The target is a bacterial PH domain-containing protein, or possibly one domain of it. Its binding site combines a partly hydrophobic helical surface with an exposed strand and nearby loops.

Target sequence: MHITKVRARDVRRDKHADRVSGVLLLETESGQISLNVTAPAKEASDDALWLDALRQLRRLPEFRRDVTRITLAASALDGMCAEA

The binder is a nanobody, which starts as: QVQLVESGGGSVQAGGSLRLSCAASGNISSIKAMGWFRQAPGKEREGVAALLLEFDTAYYADSVKGRFTVSLDNAKNTVYLQMNSLKPEDTALYYCAAVTRLRVNKLLRASGYDYWGQGTQVTVSA

Folding the sequences together gives this model.
């Protein structure tokens, strides 16, 4: 799977649960994938949310069956959260 | 600390292939990502490929995507850069880099890395 762009939307900080959550939109060569992601609030939003997405992707059946590597374009994560 | 030693550079004709190696030693269990960079004379050092080790996730510059492949041999603590379909514009000094504190938006930027090798020369003639 080759990912050309990752965008975050609906990024919300839940002070009560001390977590950040959002939706990552992954543009791939074969279409768009949407993932609900979450991470501890004290971590950087784009690093932690992206790593949560990678954990989810590694658990998908196509990765178990295909042993397919995830690859990214150089600019795929640029401006992911757009808050910078 | 982490030490990095590159090898495998050389001269080839356009369309040829080379495989670069970067052997890591020292506190290698702390490494989170490794990258390949290159610098042509008079130019800034640019990111070529990077590997996020935990997830085996690869990042490629647009100019090398489909031609270059980054891989890891865990048993040897060595990262490889397989370079196929080489072009004269690939001529540069190639550097291996490593980082122990991850910034995922800097994996193809030199500022994302703390440890550097000495470089290995790649020359591609027309």
């Amino acid at each position: 799977m080759h990912i050309t762009k990752v965008r975050a939307r609906d990024v919300r900080r839940d002070k009560h649960a001390d977590r950040v959550s959002g939706v990552l939109l992954l543009e791939t060569e074969s279409g768009q994938i949407s993932l609900n992601v979450t991470a501890p609030a004290k971590e950087a939003s784009d690093d932690a949310l992206w790593l949560d997405a990678l954990r989810q992707l590694r658990r998908l059946p196509e990765f178990r069956r295909d042993v397919t590597r995830i690859t990214l374009a150089a600019s795929a994560l640029d401006g992911m959260c757009a808050e910078a | 600390q982490v030490q990095l030693v590159e090898s495998g550079g050389g001269s080839v004709q356009a369309g040829g292939s080379l495989r670069l190696s970067c052997a890591a030693s020292g506190n290698i269990s702390s490494i989170k990502a490794m990258g390949w960079f290159r610098q042509a004379p008079g130019k800034e050092r640019e990111g070529v490929a990077a590997l996020l080790l935990e997830f085996d996730t690869a990042y490629y510059a647009d100019s090398v995507k489909g031609r270059f492949t980054v891989s890891l041999d865990n048993a040897k603590n060595t990262v490889y850069l397989q370079m196929n379909s080489l072009k004269p514009e690939d001529t540069a000094l190639y550097y291996c880099a490593a980082v122990t504190r991850l910034r995922v938006n800097k994996l193809l930027r030199a500022s994302g890395y703390d440890y550097w090798g000495q470089g290995t020369q790649v020359t591609v003639s027309a």

Numbering is sequential along each chain, and residues belong to the nanobody unless marked as the target's. CDR2 and the adjoining framework form backbone hydrogen bonds with target I70, L72 and A74, while F55 and CDR3 cover the helical surface around target W50 and L51.

All structures and outcomes here are computed predictions, untested by experiment. Each candidate is built on and compared with the incumbent, the best design so far.

## Candidate 1: D56G

In your view, should D56G make the nanobody stick better?

Prediction: No, it makes binding worse. D56 in CDR2 holds target R69 through a salt bridge and a backbone hydrogen bond, and glycine keeps only the latter. A new contact between T57 and target L54 apparently cannot offset the lost charge pair or added flexibility.

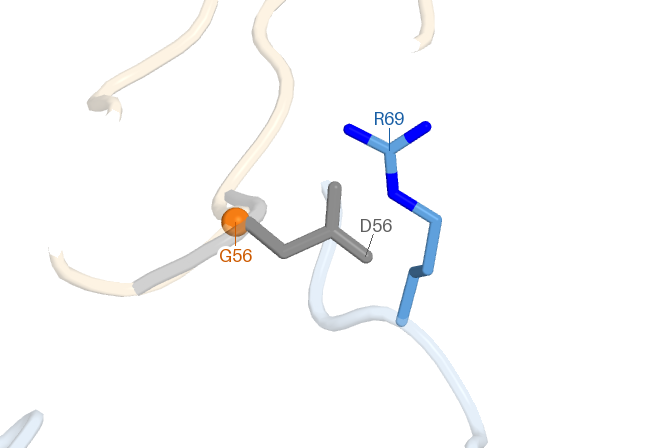
D56G beside target R69, with the old side chain gray, the new residue orange and the target blue. The close-ups each come from a single predicted structure, whose polar contacts are dashed; the discussion ignores those that don't recur across predictions.

## Candidate 2: A58R

Would you expect the A58R variant to bind more weakly than the incumbent, or more strongly?

Prediction: Far more weakly, most likely. A58 rests against target R69 and pairs its backbone with target I70 and L72. With arginine, no reliable complex emerges. A long, positive side chain probably crowds this pairing and may repel target R69.

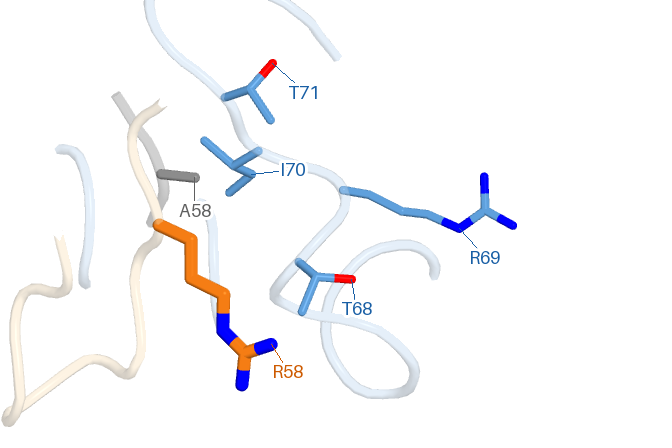
A58R beside target T68, R69, I70 and T71.

## Candidate 3: L52I, A58T, V104F, N105S

Should L52I, A58T, V104F and N105S together hurt or help binding?

Prediction: They hurt badly. L52 and N105 only graze the target, but A58 pairs with its strand, and V104 in CDR3 nestles against target D47, W50 and L77. The variant has no convincing placement. Extra bulk at 58 or 104 is a plausible cause, though no swap is isolated.

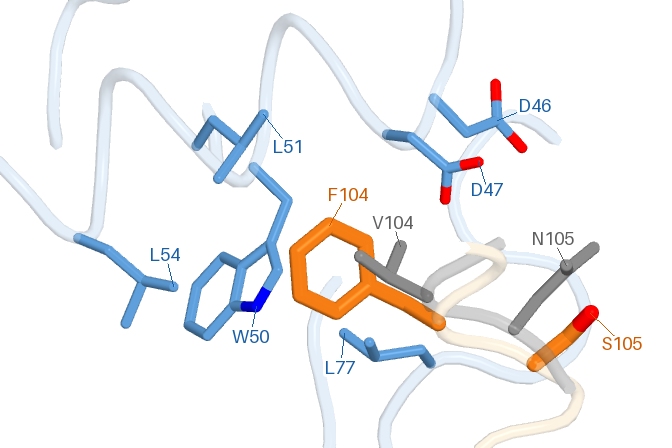
V104F and N105S near target D46, D47, W50 and L77.

## Candidate 4: V104H

Does V104H reduce the modelled affinity?

Prediction: No, affinity seems steady. Histidine keeps the backbone hydrogen bond to target D47 but loses valine's packing. Y59, L102 and R109 also lose their contacts with target L77, L51 and D78, respectively. The contacts do not explain why this costs so little, and valine stays.

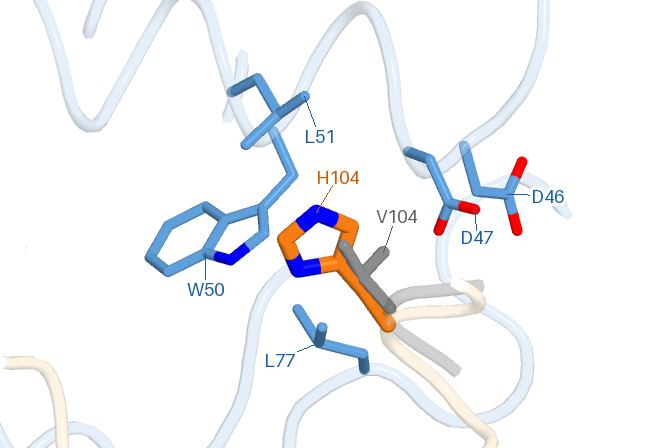
V104H among target D47, W50, L51 and L77.

## Candidate 5: L51M

Would you expect L51M, in the nanobody's CDR2, to tighten its hold?

Prediction: No, it weakens binding. Leucine and methionine both merely brush target R69, but D56 loses its backbone hydrogen bond to that residue. The swap may act indirectly by shifting the loop.

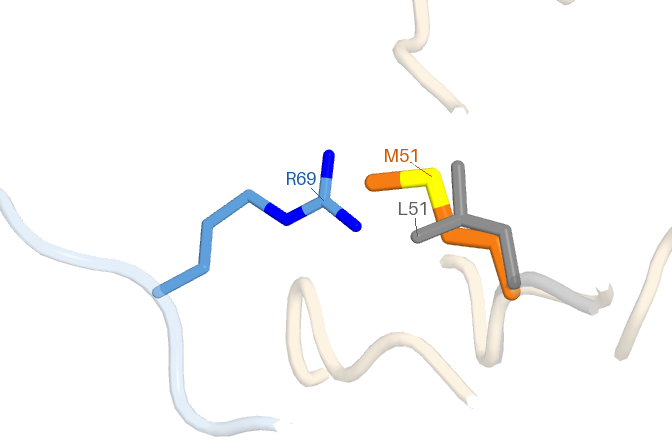
The nanobody's L51M near target R69.

## Candidate 6: L51P

Should the nanobody's L51P variant bind more weakly or more strongly?

Prediction: Much more weakly, most likely. Leucine has little contact with target R69 to lose, yet the binding arrangement becomes uncertain. Proline restricts the backbone and removes its amide hydrogen, so it may distort the start of CDR2.

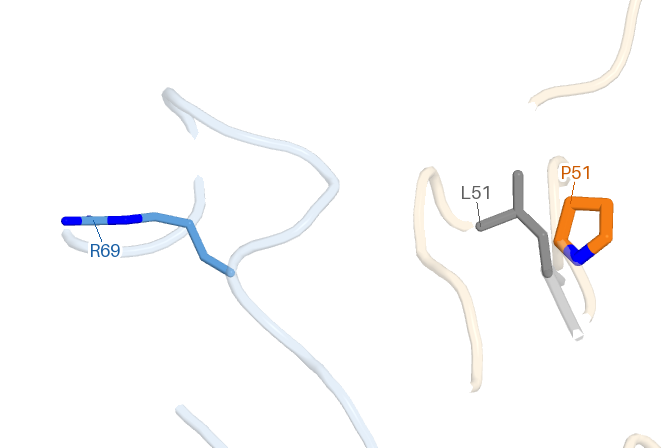
The nanobody's L51P near target R69.

## Candidate 7: F55D

Does F55D hurt or help computed binding?

Prediction: It hurts greatly. The F55 ring in CDR2 lies across target L51, L54, R55 and R58, and with aspartate no dependable complex forms. Although the arginines might seem to invite an acid, this patch appears to need a broad hydrophobic surface.

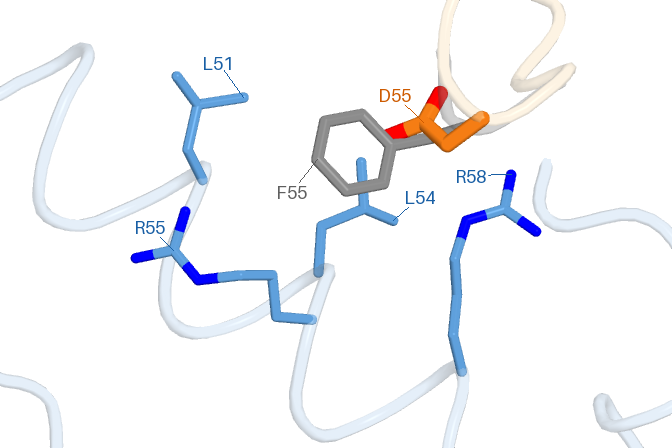
F55D against target L51, L54, R55 and R58.

## Candidate 8: F55Y, D56W, T57M, A58W

Do F55Y, D56W, T57M and A58W together lower the predicted affinity?

Prediction: Yes, affinity seems to fall sharply. This stretch normally touches the target's helix, R69 and strand, but the variant cannot be placed reliably. Enlarging all four side chains probably overfills the space, and it also removes the acid that pairs with target R69.

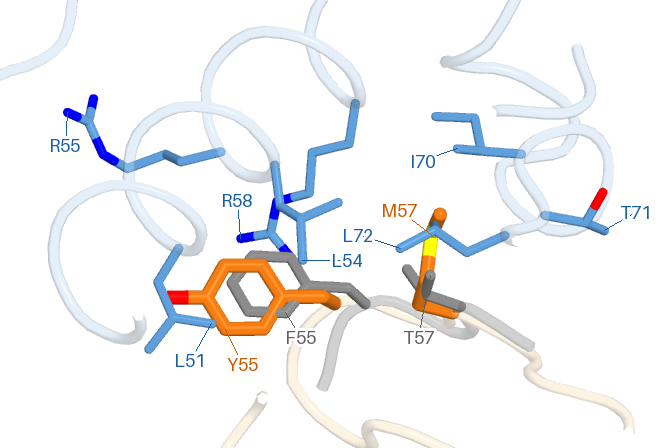
F55Y and T57M near target L51, L54, R58, I70 and L72.

## Candidate 9: R103H

Do you expect R103H to make the nanobody stick better?

Prediction: No, binding stays roughly where it was. Arginine and histidine at this CDR3 position both only skim target D47, suggesting that the positive charge contributes little. The swap is not kept.

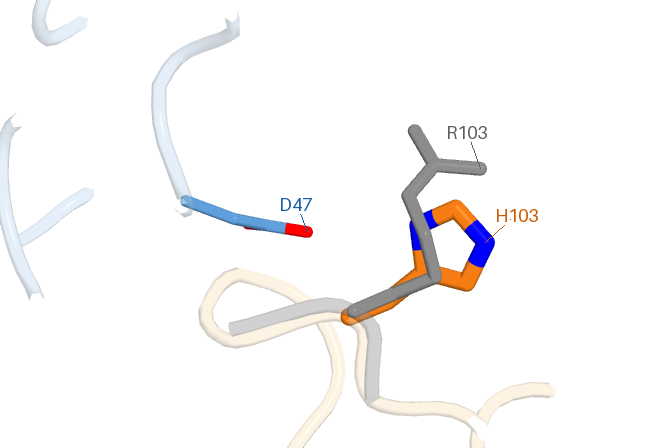
R103H near target D47.

## Candidate 10: R109N

Should the R109N variant be a weaker or stronger binder than the incumbent?

Prediction: Probably neither; they are roughly equal. R109 in CDR3 forms a salt bridge with target D78, whereas asparagine makes no lasting contact. Water may compete for these charges, leaving the bridge little net value. The starting design remains the incumbent.

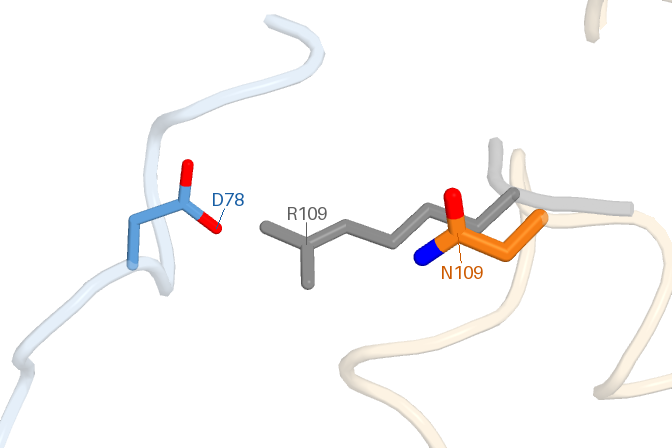
R109N near target D78.

## Candidate 11: A110L

Is A110L expected to hurt or help binding?

Prediction: It helps. Neither residue at this CDR3 position touches the target consistently, so contacts do not explain the gain. Leucine might support the loop's shape. A110L joins the incumbent.

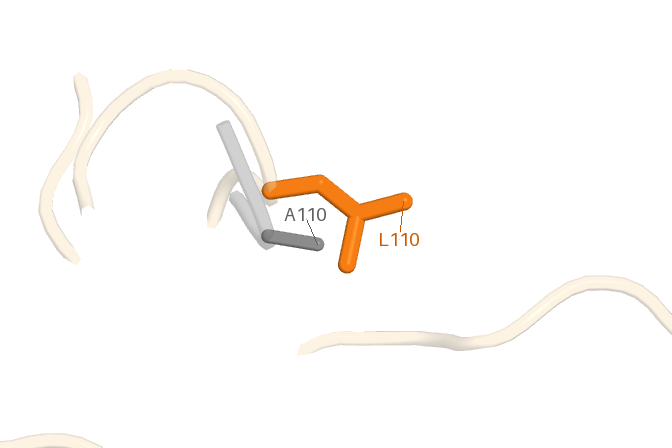
A110L, with no target residue close enough to draw.

## Candidate 12: T57V

Does T57V reduce the computed affinity?

Prediction: No, affinity seems to increase. Threonine touches target I70, and valine reaches target L54 as well. Replacing a hydroxyl with a methyl plausibly suits this hydrophobic spot between helix and strand. Nearby, D56 trades its backbone hydrogen bond to target R69 for one to target R58 and settles against target R65. T57V is carried forward.

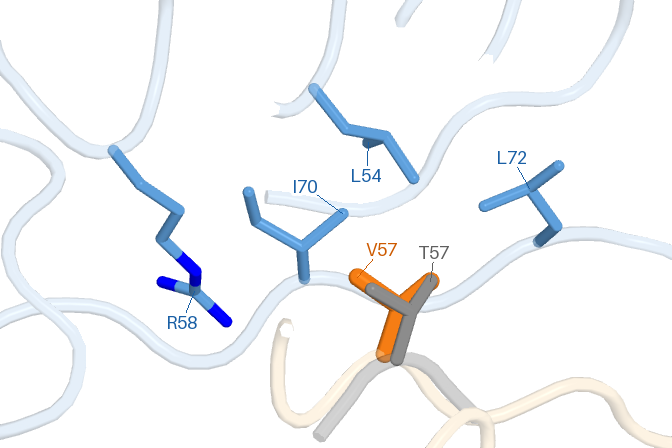
T57V among target L54, R58, I70 and L72.

## Candidate 13: L52D, L53I, F55Y, R103N

Would you expect L52D, L53I, F55Y and R103N together to improve the grip?

Prediction: No, binding is about unchanged. Tyrosine preserves phenylalanine's contacts with target L51, L54 and R55 and its backbone hydrogen bond to target R58, so either ring seems acceptable. The other swapped positions remain peripheral, while N105 gains a hydrogen bond to target D47. The incumbent stays.

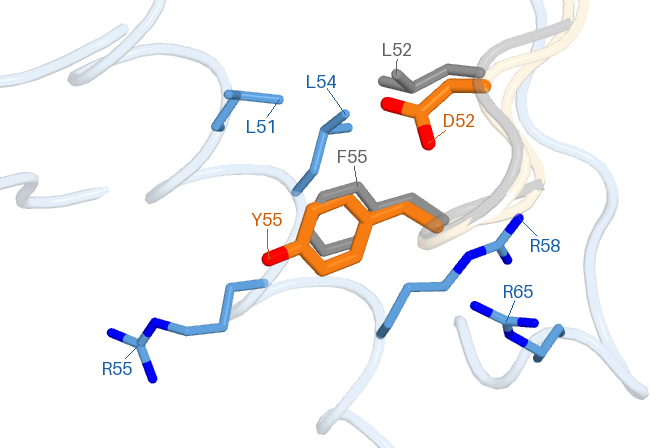
F55Y and L52D near target L51, L54, R55, R58 and R65.

## Candidate 14: L52G, E54S, F55L, A58I

With L52G, E54S, F55L and A58I, should binding be weaker or stronger?

Prediction: Far weaker, most likely. In the incumbent, E54 makes a backbone hydrogen bond to target R65, F55 covers the helix and A58 pairs with the strand. The variant finds no credible fit. Losing the ring, crowding the strand or loosening the loop with glycine could each contribute.

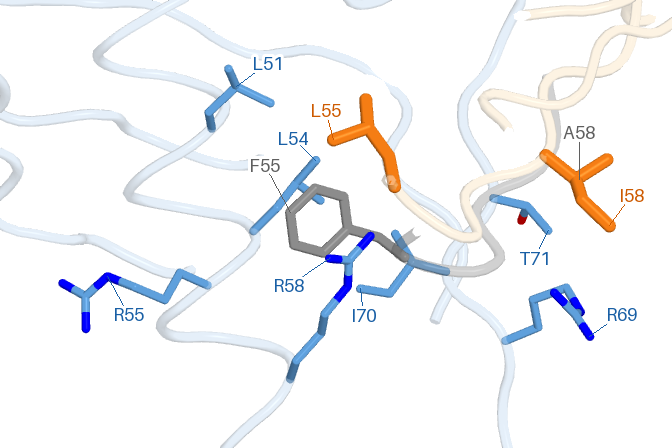
F55L and A58I near target L51, L54, R58, R69 and I70.

## Candidate 15: N105T

Does N105T hurt or help modelled binding?

Prediction: Neither. Asparagine in CDR3 lightly touches target D47 and L77, while threonine sits more firmly against the latter. That extra packing appears too modest to matter, and the swap is not adopted.

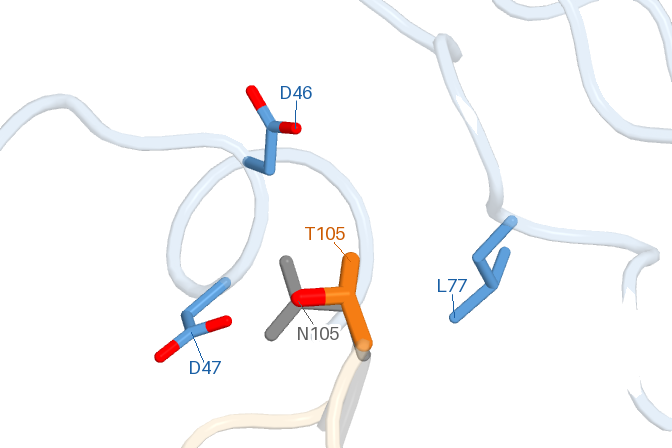
N105T near target D46, D47 and L77.

## Candidate 16: I28T, Y59H, R103Q, N105T

Do I28T, Y59H, R103Q and N105T together reduce the expected affinity?

Prediction: No, affinity seems to rise. H59 keeps tyrosine's contact with target L72 but loses its hydrogen bond to target W50, and T105 leans on target L77. Position 103 still grazes target D47, and position 28 in CDR1 makes no steady contact. Since N105T alone is neutral, its packing does not readily explain the gain, and no single swap can take credit. All four are kept.

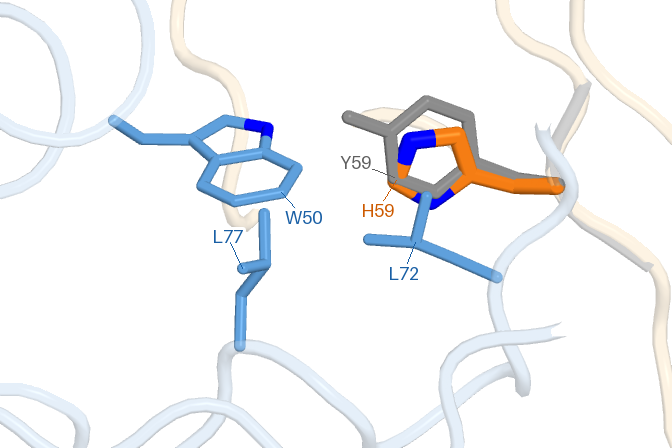
Y59H near target W50, L72 and L77.

## Candidate 17: F55D, A58T, V104F, R109S

In your view, should F55D, A58T, V104F and R109S make the nanobody stick better?

Prediction: No, they make binding much worse. R109 by now hardly reaches target D78, but the other positions all sit against the helix or strand, and no trustworthy complex remains. F55D, damaging alone in the starting design, may be enough to explain this. The incumbent stays.

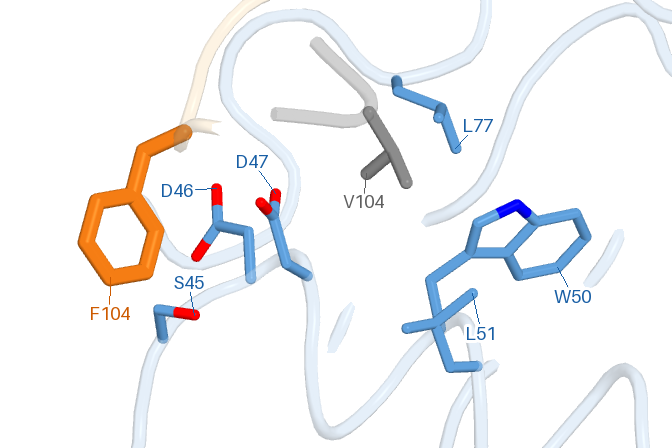
V104F laid onto the earlier design's pose, near target D47, W50, L51 and L77.

## What the predictions favor

The best design is candidate 16, carrying I28T, T57V, Y59H, R103Q, N105T and A110L. It is predicted to bind far better than the start, with a confidently modelled interface.

Final sequence: QVQLVESGGGSVQAGGSLRLSCAASGNTSSIKAMGWFRQAPGKEREGVAALLLEFDVAHYADSVKGRFTVSLDNAKNTVYLQMNSLKPEDTALYYCAAVTRLQVTKLLRLSGYDYWGQGTQVTVSA

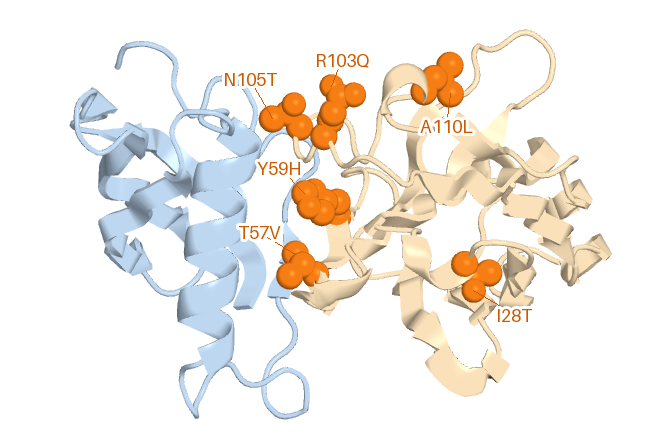
The final complex, with the target pale blue, the nanobody pale orange and side chains that differ from the start as orange spheres.

The predictions favor a binder that pairs its backbone, through A58 and Y60, with target I70, L72 and A74. Position 58 appears to need a small side chain, 57 a compact hydrophobic one, and 55 an aromatic ring against the target's helix. Around this core, H59 meets target L72, K65 pairs with target E29, and L102, V104, T105 and L108 cover target L51, W50, L77 and A74. Leucine at 110 is favored without any steady contact, while positive charges at 103 and 109 seem dispensable.

The predictions argue against an acid at 55, glycine at 56, bulk at 58, and methionine or proline in place of the nanobody's L51.